The surface this nanobody covers is a run of strands near the C-terminal end of its target, the PrcB C-terminal domain-containing protein of Tamilnaduibacter salinus. It offers an exposed strand edge, aromatic and aliphatic side chains, and several charges around the rim. All structures and outcomes here are computed, and no experiment backs any statement about binding.

Target sequence, possibly one domain of the protein: MIRIRWFAGLLASAALTGCAAIGSSGPVVTASLSSSHCGFTAEGLTLVSSESDWQQLQQDRVGALPPWPARDDRSMLVISMGERPTGGYSIEMRDARIRDELLVIDVLVERPGDGMVSQALTTPCAILNVPSEGWDEVVVKDKTDNLFYQKL

Starting nanobody: QVQLVESGGGLVQAGGSLRLACIASGRTSSTDIMAWFRQAPGKEREFVAAIVLRYGIPYYGESVKGRFTISRDNAKNTVYLQMNRLKPEDTAVYFCAAAESGYVSRSQPPNPDFWGQGTQVTVSS

Structure prediction before any mutation:
Amino acid sequence: MIRIRWFAGLLASAALTGCAAIGSSGPVVTASLSSSHCGFTAEGLTLVSSESDWQQLQQDRVGALPPWPARDDRSMLVISMGERPTGGYSIEMRDARIRDELLVIDVLVERPGDGMVSQALTTPCAILNVPSEGWDEVVVKDKTDNLFYQKL
Amino acid sequence: QVQLVESGGGLVQAGGSLRLACIASGRTSSTDIMAWFRQAPGKEREFVAAIVLRYGIPYYGESVKGRFTISRDNAKNTVYLQMNRLKPEDTAVYFCAAAESGYVSRSQPPNPDFWGQGTQVTVSS
């Protein structure tokens, strides 16, 4: 199982000095992709803070990742459900906010019901365009169901 | 260098309730997560619940979800486990635990660095 993690101990974001204020005219966090075939087989969160690391992730998978953000104050956050035995799983961002250096992400998770689903392996994920600074902890939840917490 | 002391265990009839407390002392400022685990005789230790101390965000093992509630009082360095609708299969030694590592999910319990001595909970039928 291949899992790429940028944990708090590996974050180079401490080298970012003189950061611009977060909170442009648009949303602070935007969704870049929601797909059933992201190629992340481990469940969890992956923060990617550089374009070179993003390009390296692309080399190891068949599905196209979204392009690296054009702004230089952005990072990519991958929220992976891990490898699933069937179709019918999805995860999509509904909302996100930063408060007191905590990134709170509300998602909608779908799981197979009684209906027909594909019997092929899937790798569902959501990929978010996030600020590089202003947060070092993240919570992902679906309504009141807390899915992930990580201090980065 | 973190000490954890559990209290509140005991004997209770099925359907009853107990409230466990765990008081943390020592160098608690680096602890992100406190948790409860339990171990029944002859079984492996099982994750029960965890709480992210700074935000009060709880996570539960599947066997206790909806029946148990974890909470914290950071001013007292105390975490509580309210156990309702207890069943005989909840009989175990309950251990308080603390983790400096800041990760927990529905499928992955925290990896504790410190453990309490445990408190016995016995649920009679």

Residues are numbered sequentially along each chain, not by an antibody scheme. At the start, the binder's CDR3 lies along the target strand, with backbone hydrogen bonds from binder G102, V104 and R106 to target K151, Y149 and L147. CDR2 covers target L102, E137, V139 and the stretch from N146 to Y149, while CDR1 reaches target Y149 and K151. Every edit is in the binder, and each variant is built on and compared with the incumbent, the best design so far.

R54T changes a CDR2 arginine that forms a salt bridge with target E137. Against the incumbent, predicted binding is weaker. The threonine makes no lasting contact with the target. It is short and uncharged, so the likely cost is the lost charge pairing at this acidic rim. R54 stays.

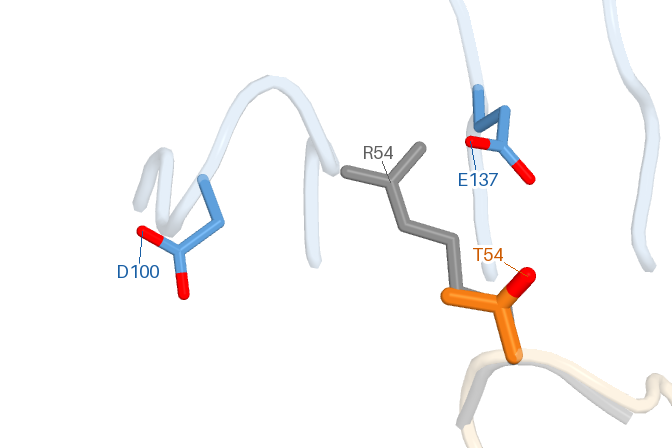
R54T beside target D100 and E137, with the old side chain in gray, the new one in orange and target residues in blue. Here and below, any dashes link polar atoms that lie close in one sampled model; the description keeps to bonds found in a majority of the models.

G102Q adds a side chain to a CDR3 glycine whose backbone hydrogen-bonds to that of target K151. In this variant, the modelled interaction with the target is weakened. The backbone bond survives, the glutamine rests against K151, and binder Y103 gains a hydrogen bond to target E43. These contacts do not explain the decline. Possibly the loop needs a backbone shape that glycine adopts most easily, and the glycine is kept.

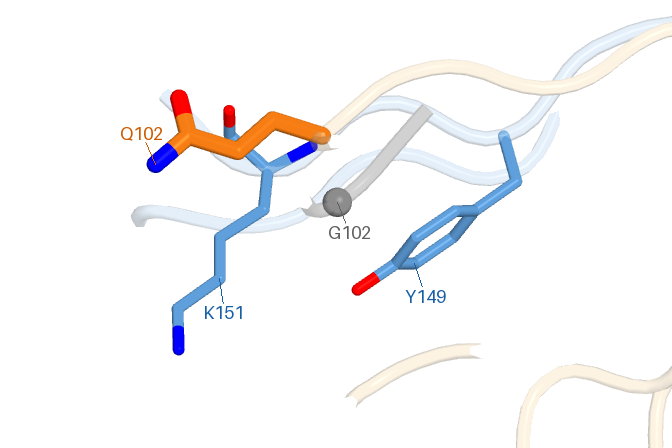
G102Q with target Y149 and K151.

P58L replaces a CDR2 proline that makes a backbone hydrogen bond to target N146. For this variant, the predicted affinity declines. The leucine finds no steady partner, binder Y59 loses its packing and hydrogen bond with target F148, and framework K65 loses its salt bridge to target D145. The spread of losses suggests that a bulky leucine here shifts the neighbouring residues. The edit is dropped.

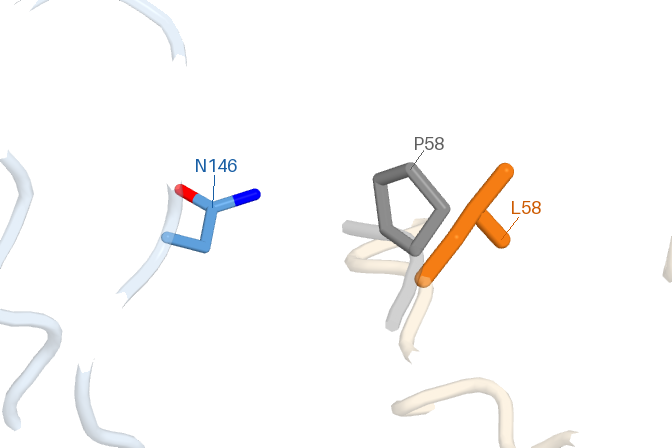
P58L with target N146.

Y59R changes the CDR2 tyrosine that lies across target N146 to Y149 and hydrogen-bonds to the backbone of F148 and Y149. The binder is now predicted to bind far less readily. No reliable placement on the target emerges, so there are no new contacts to read. A flexible, charged chain is probably a poor substitute for a ring lying against this strand. Y59 remains.

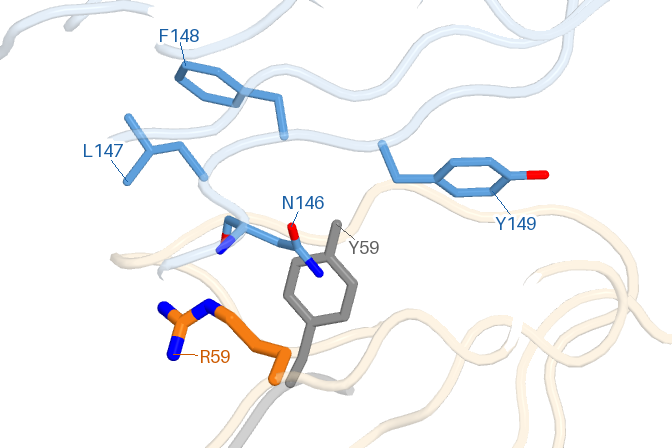
Y59R with target N146, L147, F148 and Y149.

I57F puts a ring in place of the CDR2 isoleucine that sits against target V139 and N146. Carrying it, the binder is expected to attach more firmly. The phenylalanine keeps those contacts and also reaches target Y149, although binder Y59 gives up its packing on F148 and its hydrogen bonds to the backbone of F148 and Y149. A large nonpolar ring spanning V139 and Y149 plausibly outweighs those losses. This variant becomes the incumbent.

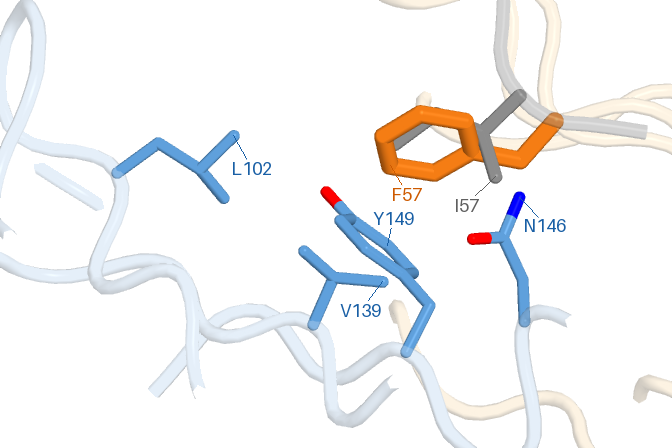
I57F with target L102, V139, N146 and Y149.

Y59K alters a tyrosine that, in the new incumbent, leans on target N146. With this edit, the prediction is for far less avid binding, and the complex has no dependable arrangement. As with arginine, a long cationic chain seems unable to stand in for the ring. The tyrosine may also support the binder's own loops, which its target contacts would not reveal. It is retained.

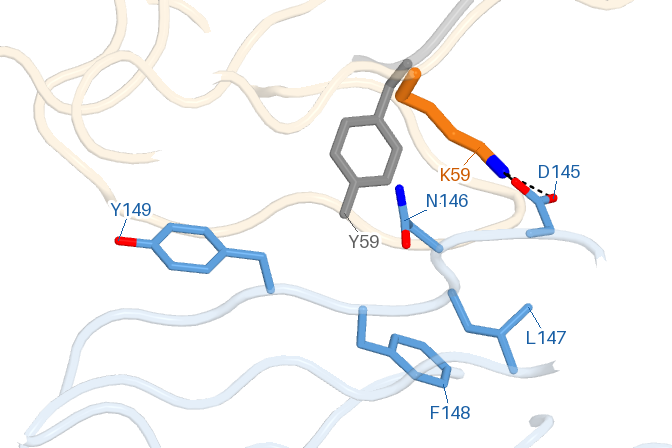
Y59K with target D145 and the stretch from N146 to Y149.

T31I and F57L come together. T31 in CDR1 has no steady contact with the target, while F57 touches target V139, N146 and Y149. Relative to the incumbent, computed binding is weaker. I31 also stays clear of the target, L57 keeps only V139, and binder Y103 slips off target G44. The shorter reach at position 57 is a reasonable suspect, but this variant cannot separate the edits. Neither is kept.

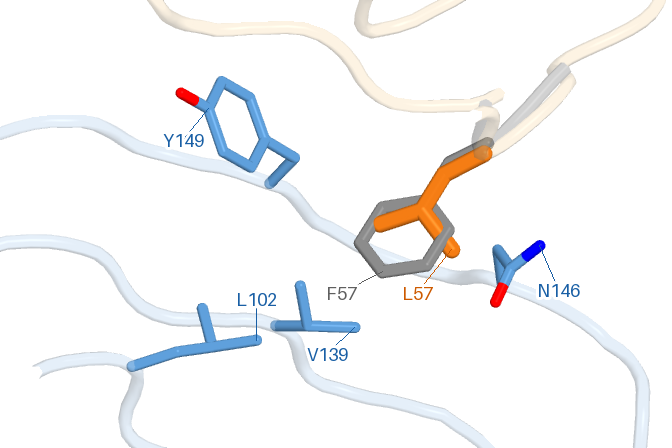
F57L with target L102, V139, N146 and Y149.

V52Y and S105R enlarge two small residues. V52 in CDR2 lies against target Y149, and S105 in CDR3 hydrogen-bonds to target E43 and touches F148. The predicted interaction is greatly weakened, with no trustworthy binding position. Crowding at either site could push the binder off the strand, though the blame cannot be divided. Both edits are discarded.

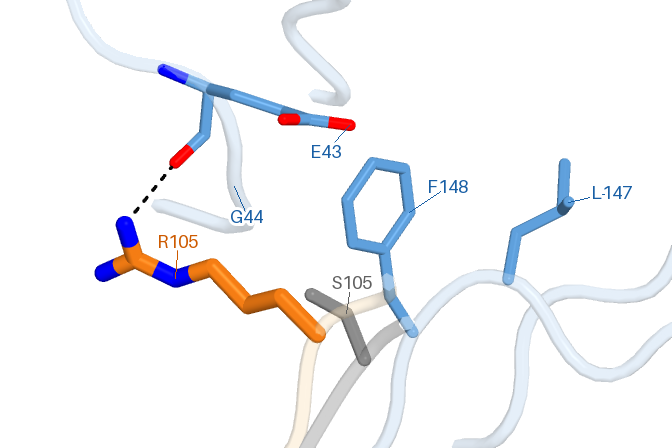
S105R with target E43, G44, L147 and F148.

V52F and S107R change that same valine against target Y149 and a CDR3 serine that hydrogen-bonds to target E43. The predicted affinity declines sharply, and again the binder has no settled placement. An aromatic residue at 52 is common to this variant and the previous one, which hints at limited room beside Y149. Each also swaps a serine near E43 for arginine, however, and that could equally be responsible. The incumbent stands.

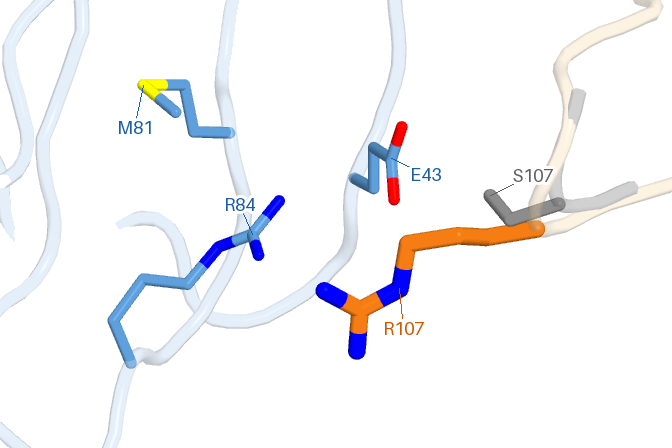
S107R with target E43, M81 and R84.

Y55D replaces a CDR2 tyrosine that rests on target L102, E137 and Y149 and hydrogen-bonds to E137. The binder is now expected to bind less readily. The aspartate makes only a hydrogen bond to target N146, and binder F57 comes away from V139 and Y149. Binder R54 gains contact with target L102, and binder D32 presses on K151 but also nears the like-charged E137. A short acid probably suits this spot poorly because it neither covers L102 nor complements E137. Y55 stays.

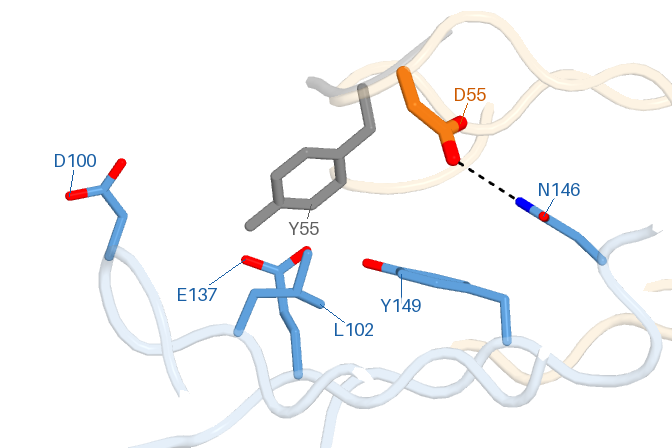
Y55D with target D100, L102, E137, N146 and Y149.

D32E and G102L alter both sides of the approach to target K151, which forms a salt bridge with D32 in CDR1 and a backbone hydrogen bond with G102. Carrying the pair, the binder is predicted to attach less firmly. Both interactions persist, the new leucine lies against K151, and binder F57 picks up the target's own L102. The longer E32, though, comes close to target E137. Repulsion there may contribute, as may the loss of glycine, which was unfavorable in G102Q. Neither edit is carried forward.

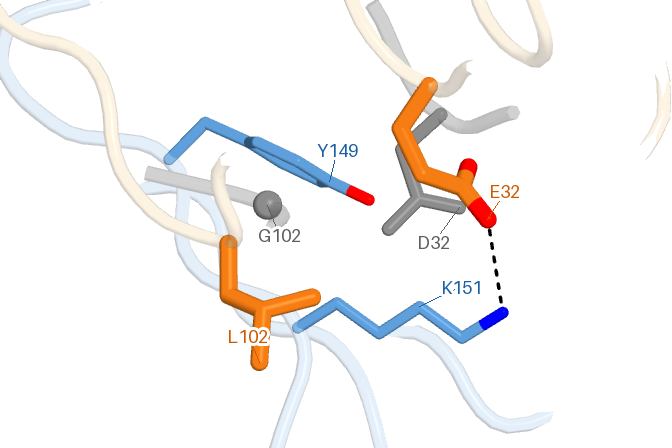
G102L and D32E with target Y149 and K151.

D32T and R106S each remove a charge. D32 forms a salt bridge with target K151, and R106 in CDR3 forms one with target D145. With these edits, the modelled binder may well bind more avidly. T32 settles against target Y149 and K151, S106 only grazes L147, and binder Y59 regains contact with Y149. Exposed salt bridges often yield little because water solvates the separate charges well, so trading them for closer packing around Y149 may pay. Credit belongs to the pair, which enters the incumbent together.

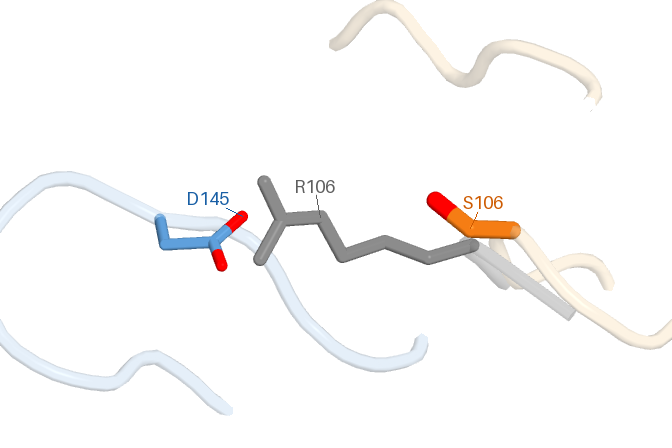
R106S with target D145.

F57L, now on its own, replaces the ring that touches target V139, N146 and Y149. Against the incumbent, predicted binding is weaker. The leucine again holds only V139. This shows that the edit is unfavorable without T31I, and suggests that nonpolar character is not enough without the reach of the ring. F57 is kept.

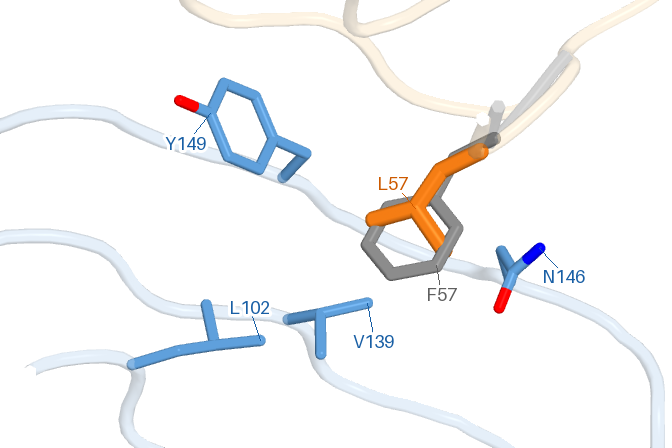
F57L with target L102, V139, N146 and Y149.

Y55R changes the tyrosine that covers target L102, E137 and Y149 and hydrogen-bonds to E137. In this variant, the computed interaction is about preserved. The arginine still lies on L102, forms salt bridges with target D100 and E137, and hydrogen-bonds to the D100 backbone. Binder R54 also gains that backbone and a salt bridge to target E101, while F57 reaches L102. Unlike aspartate, arginine offers both length and a partner for the acids, which apparently compensates for the ring. With no clear gain, the incumbent keeps Y55.

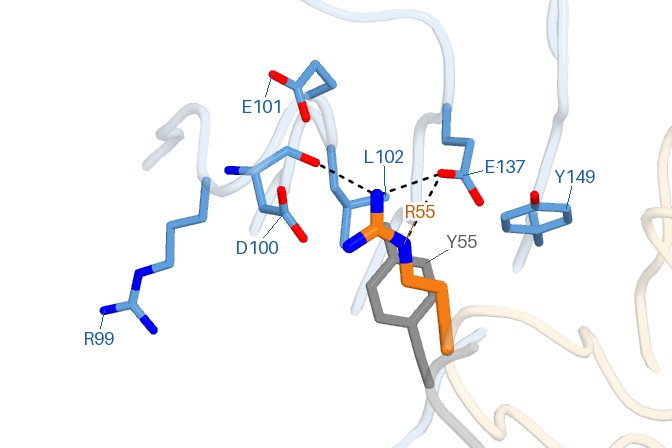
Y55R with target D100, E101, L102, E137 and Y149.

F57V puts a small branched residue in place of the ring spanning target V139, N146 and Y149. The predicted affinity declines steeply. Valine touches only N146, and the losses spread: binder Y55 leaves target Y149, Y59 loses its hydrogen bond to the N146 backbone, and Y103 loses its bond to E43. Underfilling this site seems to loosen both CDR2 and CDR3. The edit is dropped.

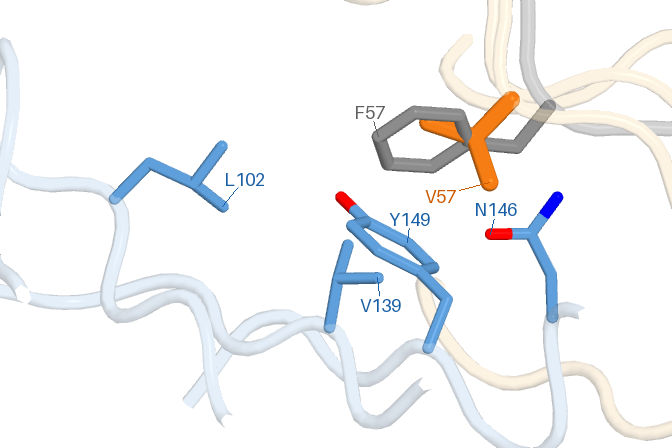
F57V with target L102, V139, N146 and Y149.

P58T replaces a proline that, in the current incumbent, has no steady contact with the target. The binder is now predicted to bind more readily. The threonine makes no direct contact either, and the only gain is distant, with binder Y103 resting on target E43. The contacts offer little explanation. Since leucine did worse in an earlier background, simply removing proline is unlikely to be the reason; a small polar residue may suit the loop between F57 and Y59. T58 joins the incumbent.

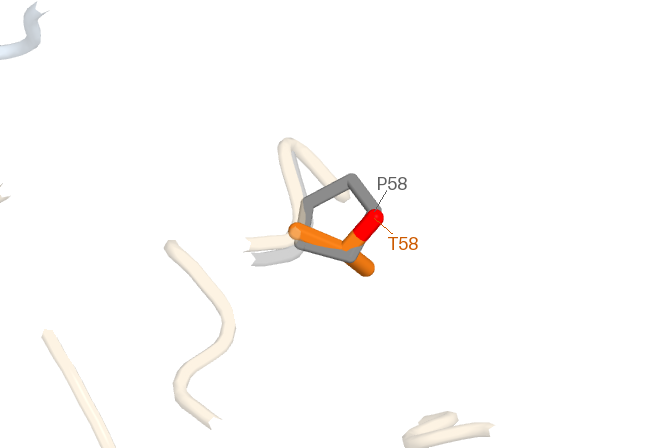
P58T, with no target residue close enough to be drawn.

F57H exchanges the phenylalanine on target V139, N146 and Y149 for a smaller, polar ring. Carrying it, the binder is expected to attach far less firmly. Histidine keeps V139 and N146 but misses Y149. Binder T32 and S101 come off target K151, and Y59 loses its hydrogen bond to the N146 backbone. Aromaticity alone appears insufficient: of the residues tried here, only phenylalanine reaches Y149. F57 remains.

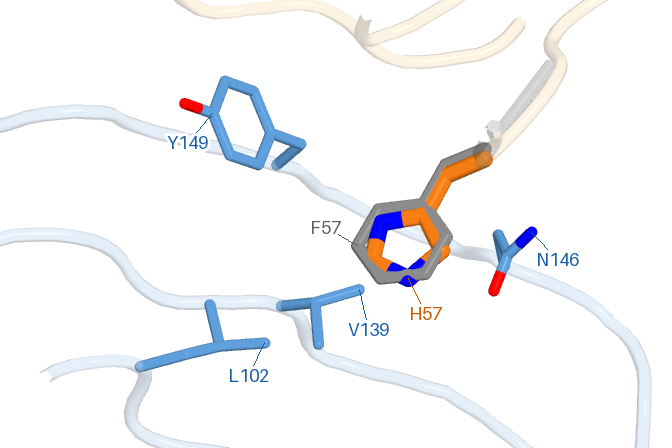
F57H with target L102, V139, N146 and Y149.

The best design overall carries D32T, I57F, P58T and R106S. Its modelled interface is confident, and its predicted binding is far better than that of the starting nanobody.

Final nanobody: QVQLVESGGGLVQAGGSLRLACIASGRTSSTTIMAWFRQAPGKEREFVAAIVLRYGFTYYGESVKGRFTISRDNAKNTVYLQMNRLKPEDTAVYFCAAAESGYVSSSQPPNPDFWGQGTQVTVSS

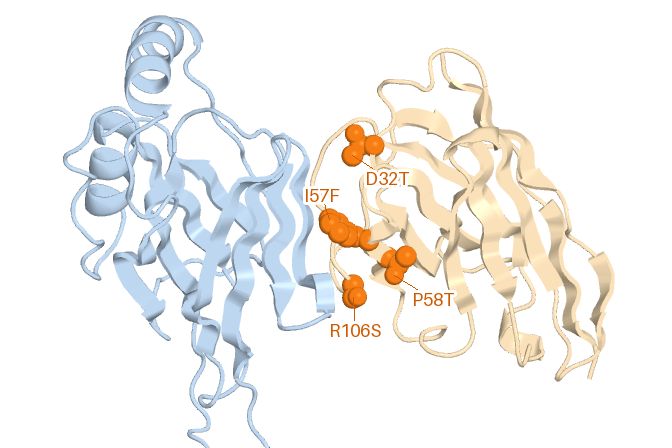
The whole final complex, with the target in pale blue, the binder in pale orange and the side chains that differ from the start as orange spheres.

The predictions favor a binder that surrounds target Y149 and pairs with the backbone of its strand. Binder T32, I33, V52, Y55, F57, Y59 and V104 all meet Y149, while G102 and V104 supply backbone hydrogen bonds to target K151 and Y149. Position 57 does best with a large nonpolar ring, position 59 with tyrosine and position 102 with glycine. Binder Y103 covers target E43, G44, L45, F148 and Q150, though it was never varied.

At the acidic rim around target E137, the predictions favor arginine at binder position 54 and a long hydrogen-bond donor, tyrosine or arginine, at 55. Serines at 105 and 107 hydrogen-bond to target E43. Threonine suits 58, and small neutral residues at 32 and 106, tested only together, do better than the original charges.

The predictions disfavor smaller or polar residues at 57, leucine at 58, long cations at 59, an acid at 55 and bulk at 102. They also argue against combining an aromatic residue at 52 with arginine at 105 or 107, without settling which change does the harm.